Student: The target is an HTH hxlR-type domain-containing protein from Robiginitomaculaceae.

Target sequence: MSWSSLLKDNSSMAKAVDLVGDRWSLMVLSGCFSGVCRFNQFESFLGINRNLLSARLDKLVDAGLLVRHLYNASPPRYEYQLTNIAQDLRPIIVGLSAWAECHFTKTDAPLTVVHKKCEQKVEVIIRCKSCEIQVSNDDVATKLNPCAGPEALRLFESMSPTSKIID

Starting minibinder: KPTITMTGTSAEIIAAVEARWQQRVQRHQQRLRRVQQPGTPEERRRRERQQRQYEFQDDDLFDQEDQIKAAAEAAEGTTTITVT

Modelled complex:
């Protein structure tokens, strides 16, 4: 199974990785959620090459995750703003940072994402909207949709019975 | 990005910063008219990328000039302010 086949088969995970799954796209979005909004701020924050930063910002704008906004007319100055679609990524980006802090950076982490009110660490959970409860990993499964193509069907058939909804 | 040095009183330095801003507003407007000229989709995309590069360069200068203006506002008498 090739990368292009996953995208043609409309794999949601492949789409997400294609949009934001590179180092610099993730770090740009992380900066946006921390209030970084101007090109020079991203460059300073990330230490990224300017041509590469420009290309990544263009990609995120083309994907509908950022908009370029004129915030001052004289002199003309621009900033990048998160779209509503991109705001839904906040728990995912926070979850990656919290997961990495928990397992890898630990007490060496220079920054910790916290709840503003109590200043304690946050955690990201899977919640079933219908049942209104936290769902454990053992209770998450994959369902095959009627629109699935041959690659999705092959992947689904290879999954453990405990990881999928049959019928 | 360039080093900027300005010497003068607070008022002189602030006026020099604002004069630079006025010149860049005019240049920005000229560039936007060029971007809007007819062309193939590929030619228009290329002009847009070049325009963004100019805007990034201008943003560097605005950041440096904001620092110069802030330092000049804090200074007394004649001063020399350098920003890299």
């Amino acid at each position: 199974m090739s990368w292009s086949s996953l995208l043609k088969d409309n794999s949601s995970m492949a789409k997400a990785v294609d949009l934001v799954g590179d180092r610099w796209s993730l770090m740009v979005l992380s900066g946006c959620f921390s209030g970084v909004c101007r090109f020079n701020q991203f460059e300073s924050f990330l230490g990224i090459n300017r041509n590469l930063l420009s290309a990544r910002l263009d990609k995120l704008v083309d994907a509908g995750l950022l908009v370029r906004h004129l915030y001052n007319a004289s002199p003309p100055r621009y900033e990048y703003q998160l779209t509503n679609i991109a705001q839904d990524l906040r728990p995912i980006i926070v979850g990656l940072s919290a997961w990495a802090e928990c397992h890898f950076t630990k007490t060496d982490a220079p920054l910790t994402v916290v709840h503003k009110k109590c200043e304690q660490k946050v955690e990201v959970i899977i919640r079933c909207k219908s049942c209104e409860i936290q769902v454990s990993n053992d209770d998450v499964a994959t369902k095959l949709n009627p629109c699935a193509g041959p690659e999705a069907l092959r992947l689904f058939e290879s999954m453990s019975p405990t990881s999928k909804i049959i019928d | 990005k360039p080093t900027i040095t300005m010497t003068g009183t607070s008022a002189e330095i602030i006026a020099a910063v604002e004069a630079r801003w006025q010149q860049r507003v005019q240049r920005h407007q000229q560039r936007l008219r060029r971007v809007q000229q007819p062309g193939t989709p590929e030619e228009r995309r290329r002009r847009e990328r070049q325009q963004r590069q100019y805007e990034f360069q201008d943003d560097d200068l605005f950041d440096q000039e904001d620092q110069i203006k802030a330092a000049a506002e804090a200074a007394e008498g004649t001063t020399t302010i350098t920003v890299t």

Tutor: Every structure and binding effect here comes from computational prediction, not from measurement.

Student: In the binder's second helix, Asp59 forms salt bridges with target Arg38 and Arg77 and a hydrogen bond with Asn40. Would p.Asp59Leu improve on the starting design?

Tutor: No, a large setback is predicted. No reliable bound arrangement emerges, probably because leucine offers those polar partners neither charge nor hydrogen bonds.

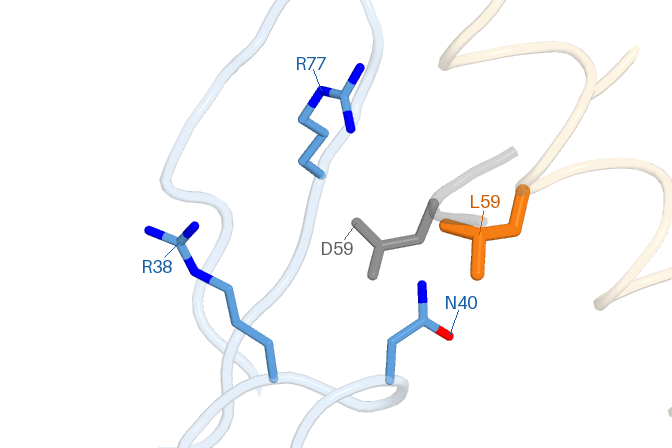
Binder change p.Asp59Leu near target Arg38, Asn40 and Arg77, with the old side chain gray, the new one orange and target residues blue. Each close-up shows one of several predicted models, with close polar atoms joined by dashes; the text goes by what most predictions agree on, which may be fewer bonds.

Student: Next door, binder Asp60 pairs with target Arg50 but lies near the like-charged Glu43. Would p.Asp60Asn be worth keeping?

Tutor: No, predicted binding declines sharply, and the binder's placement becomes uncertain. The attraction to Arg50 may matter more than any repulsion from Glu43.

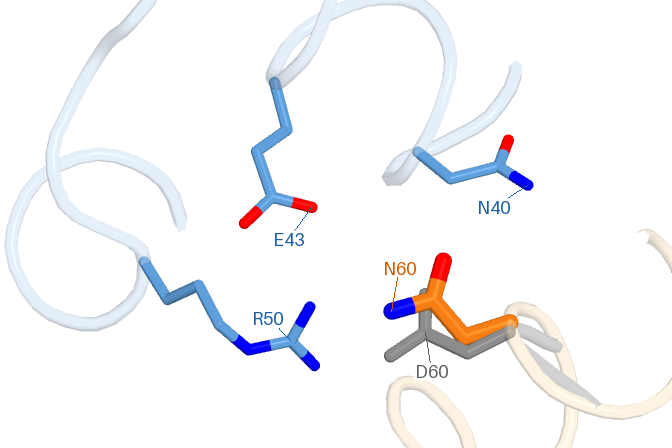
Binder change p.Asp60Asn near target Asn40, Glu43 and Arg50.

Student: Binder Phe56, on the same helix, rests against target Phe39 and Ser54. Is p.Phe56Tyr beneficial?

Tutor: Yes, it is predicted to be, and it carries forward. The ring still meets Phe39 and now hydrogen-bonds to target Tyr80. The added hydroxyl likely supplies a polar anchor while preserving aromatic packing.

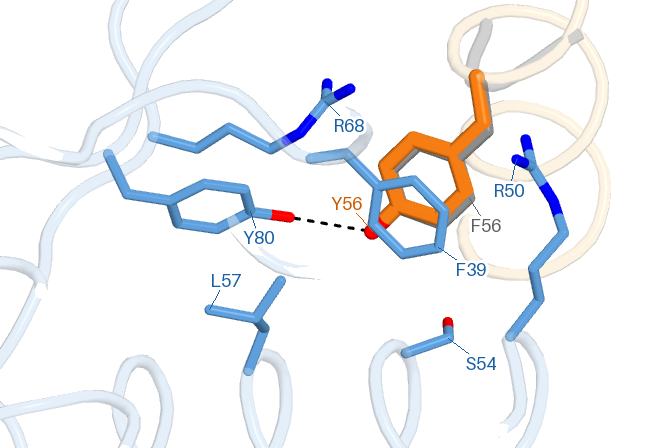
Binder change p.Phe56Tyr amid target Phe39, Ser54 and Tyr80.

Student: Binder Asp59 now has a salt bridge with target Arg77. Would p.Asp59Glu improve on the best design so far?

Tutor: Yes, an improvement is predicted, so it stays. Glu59 lies against target Arg38, Phe39 and Asn40, hydrogen-bonding to the backbone of the latter two, while binder Asp66 pairs with Arg77. The extra methylene seems to bring that backbone within reach.

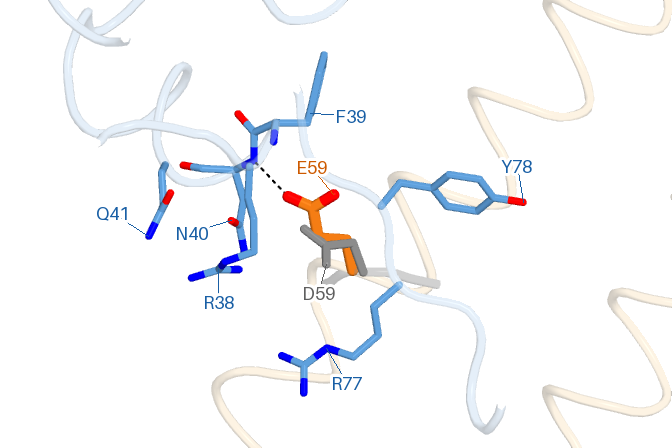
Binder change p.Asp59Glu near target Arg38, Phe39, Asn40 and Arg77.

Student: With binder Glu59 both packing and hydrogen-bonding there, would p.Glu59Leu be worth adopting?

Tutor: No, modelled binding falls steeply, with no dependable placement on the target. Leucine can pack, but its side chain cannot hydrogen-bond to backbone, which may explain the loss.

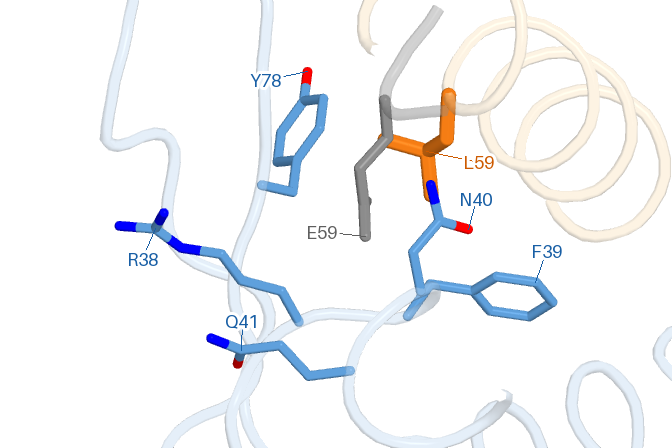
Binder change p.Glu59Leu near target Arg38, Phe39 and Asn40.

Student: Binder Tyr56 touches target Phe39 and bonds to Tyr80. Can p.Tyr56His be considered beneficial?

Tutor: No, it is predicted to be detrimental. Histidine keeps both contacts and adds a backbone hydrogen bond with target Arg50, but binder Gln53 and Glu55 lose their hydrogen bonds to target Ser54 and Tyr78. Perhaps the shorter ring reaches Tyr80 at its neighbors' expense.

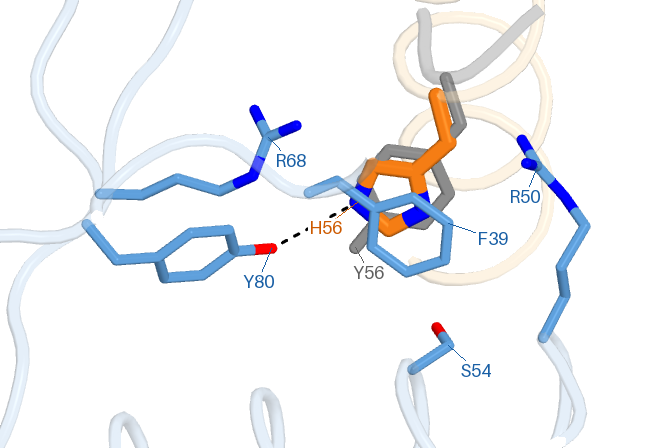
Binder change p.Tyr56His amid target Phe39, Arg50, Ser54 and Tyr80.

Student: In the first helix, binder His28 sits against target Pro76 and hydrogen-bonds to Tyr78. Would switching to p.His28Arg be an improvement?

Tutor: No, the prediction is a major setback. Arginine still touches Pro76 and bonds to its backbone, but the Tyr78 bond goes, as do binder Glu55's contacts with Tyr78. A long, charged side chain may unsettle that cluster.

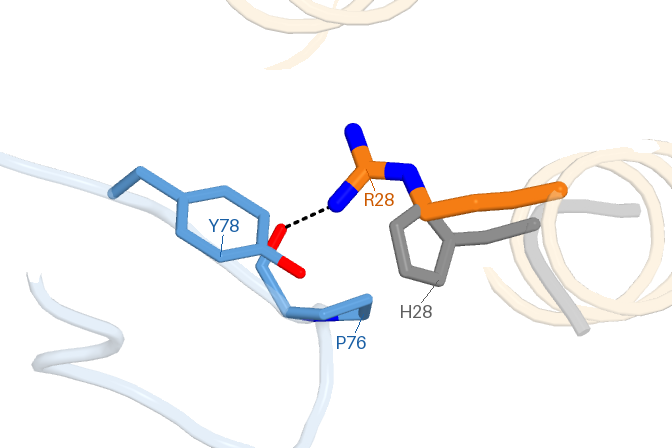
Binder change p.His28Arg beside target Pro76 and Tyr78.

Student: Would p.His28Phe, putting a different ring by those two target residues, be worth keeping?

Tutor: No, predicted binding declines, though less than with arginine. Pro76 packing survives, but neither this position nor binder Glu55 bonds to Tyr78. Histidine apparently suits the site by being both a compact ring and a hydrogen-bonding partner.

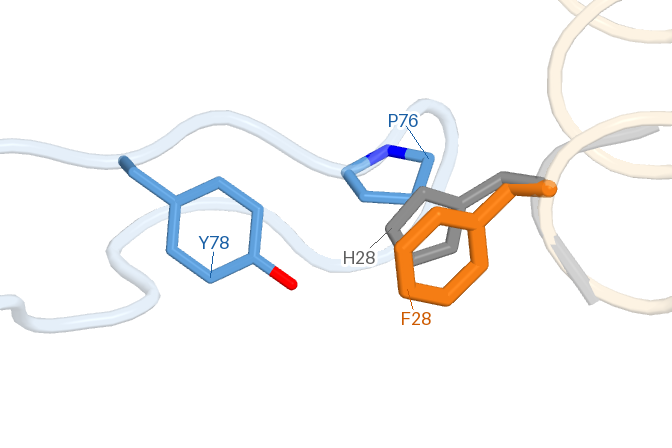
Binder change p.His28Phe beside target Pro76 and Tyr78.

Student: Also in the first helix, binder Trp21 leans on target Pro75. Does p.Trp21Tyr benefit binding?

Tutor: No, it is computed to be detrimental. Tyrosine makes no lasting target contact, and binder Val25 loses touch with target Ser74. Tryptophan's broader ring is probably needed to reach the proline.

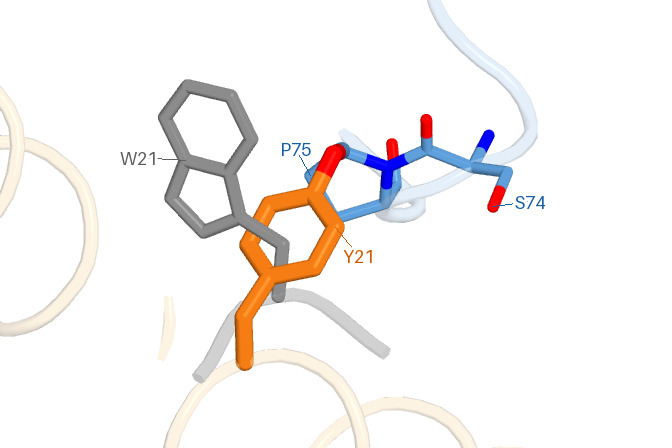
Binder change p.Trp21Tyr beside target Ser74 and Pro75.

Student: Returning to binder Tyr56 and its target partners Phe39 and Tyr80, would p.Tyr56Leu give a better design?

Tutor: No, a large setback is expected. Leucine touches Phe39 but cannot bond to Tyr80, and binder Gln53 loses its bond to target Ser54. Hydrophobic contact alone appears insufficient.

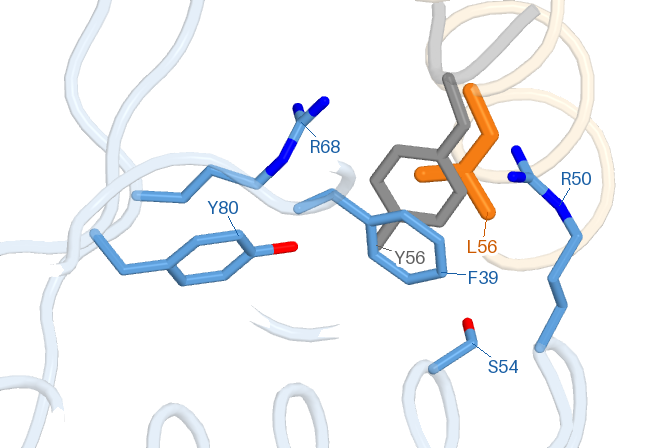
Binder change p.Tyr56Leu amid target Phe39, Ser54 and Tyr80.

Student: And would p.Tyr56Trp, a larger ring beside the same partners, be worth adopting?

Tutor: No, predicted binding drops sharply. Tryptophan contacts target Phe39 and Ser54 but misses the Tyr80 bond, and binder Gln53, Glu55 and Glu59 each lose a hydrogen bond. Its bulk may displace those neighbors.

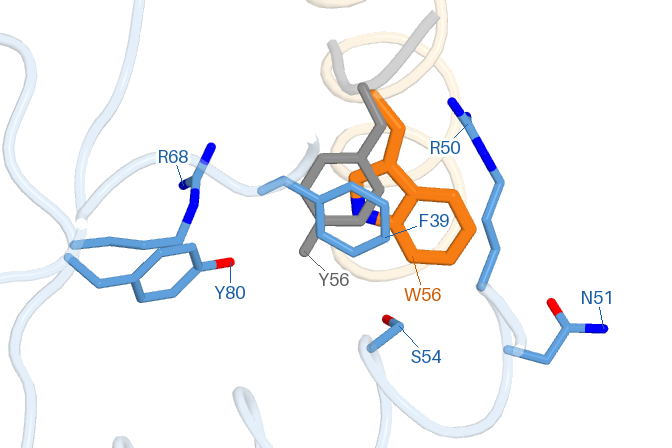
Binder change p.Tyr56Trp amid target Phe39, Ser54 and Tyr80.

Student: Binder Gln53, in the second helix, hydrogen-bonds to target Ser54. Is p.Gln53Leu helpful?

Tutor: No, it is predicted to hurt. Leucine only grazes target Asn51 and Ser54, so it seems to give up a hydrogen bond for little packing.

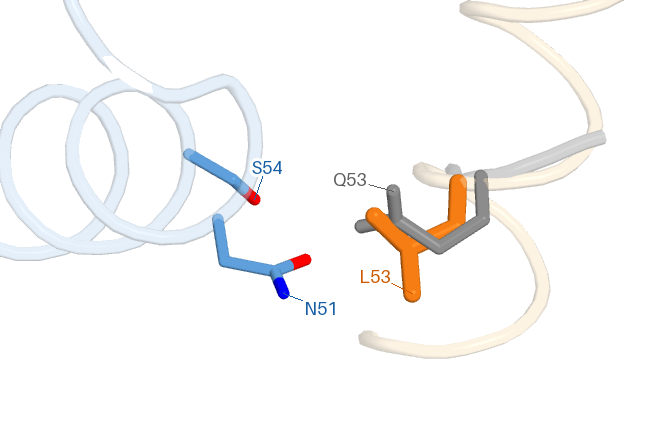
Binder change p.Gln53Leu near target Asn51 and Ser54.

Student: Binder Glu55 forms a salt bridge with target Arg68, and both touches and hydrogen-bonds to Tyr78. Would p.Glu55Val improve on the best design so far?

Tutor: No, the predicted setback is large, and no trustworthy complex emerges. Short, uncharged valine presumably cannot replace either polar link, and its branching also suits helices less well.

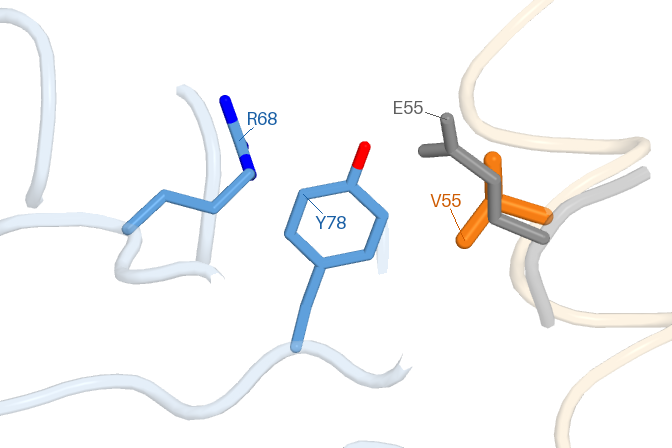
Binder change p.Glu55Val near target Arg68 and Tyr78.

Student: Further along that helix, binder Phe62 lies against target Pro75 and Arg77. Would p.Phe62Asn be worth keeping?

Tutor: Yes, predicted binding improves, and the change is kept. Asparagine retains both contacts and hydrogen-bonds to the backbone of target Pro76. Binder Asp60 also gains a bond to target Asn40 and is no longer close to Glu43. The loop's backbone plausibly favors a small polar partner.

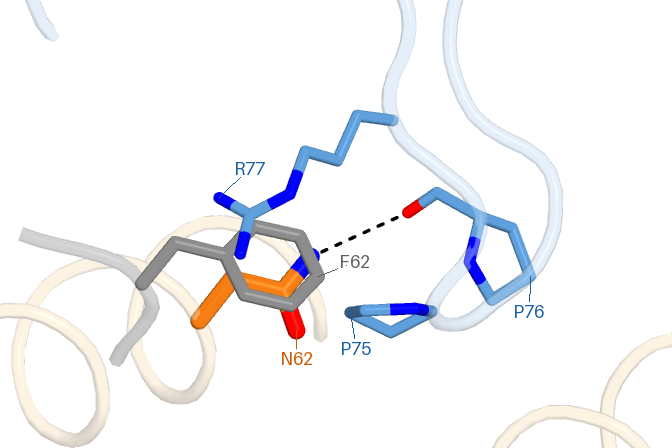
Binder change p.Phe62Asn beside target Pro75, Pro76 and Arg77.

Student: In this design, binder Glu59 pairs with target Arg38, touches Phe39 and Asn40, and bonds to Asn40's backbone. Is p.Glu59Leu beneficial in this setting?

Tutor: No, it is predicted to be strongly detrimental. Leucine keeps only the Phe39 contact, and binder Glu55 and Asp60 lose hydrogen bonds to target Tyr78 and Asn40. The acidic group seems to support the surrounding polar network.

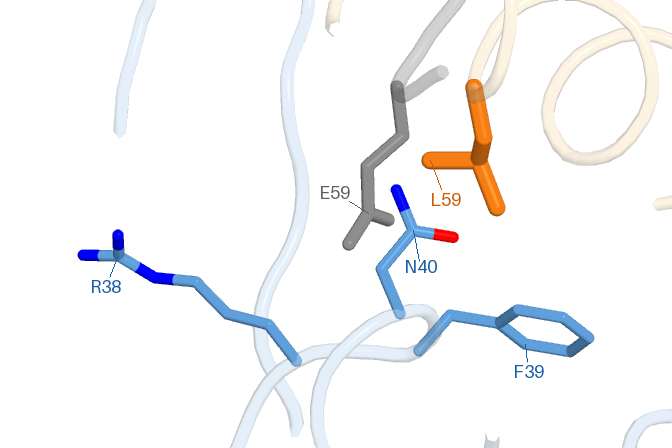
Binder change p.Glu59Leu near target Arg38, Phe39 and Asn40.

Student: Which design comes out best overall?

Tutor: The one with p.Phe56Tyr + p.Asp59Glu + p.Phe62Asn. Its interface is modelled with confidence, and its predicted binding is far better than the starting design's.

Final sequence: KPTITMTGTSAEIIAAVEARWQQRVQRHQQRLRRVQQPGTPEERRRRERQQRQYEYQDEDLNDQEDQIKAAAEAAEGTTTITVT

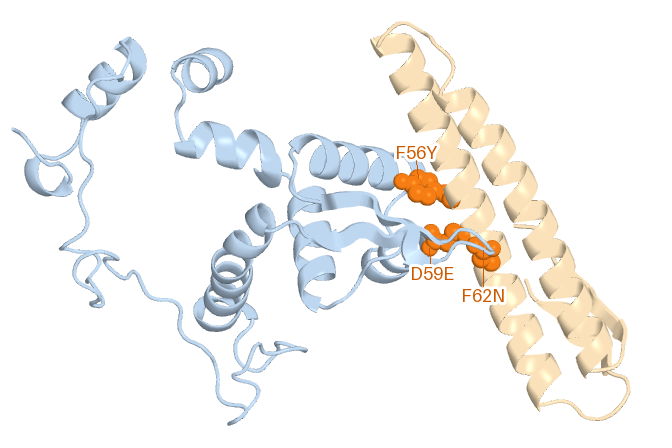
The whole final complex, with the target pale blue, the binder pale orange and side chains that differ from the start as orange spheres.

Student: So what does this target want from a binder?

Tutor: The predictions favor a second helix that presents acids to the target's arginines: Glu55 to Arg68, Glu59 to Arg38 and the nearby backbone, and Asp60 to Arg50. Binder position 56 does best with tyrosine, which reaches both target Phe39 and Tyr80. Binder Gln53 and Asn62 supply hydrogen bonds to target Ser54 and the Pro76 backbone. On the first helix, the predictions favor Trp21 against target Pro75 and His28 against Pro76 and Tyr78.

They argue against removing those acidic charges, replacing hydrogen-bonding side chains with hydrophobic ones, shrinking the ring at binder position 21, or putting anything much larger or smaller than tyrosine at 56.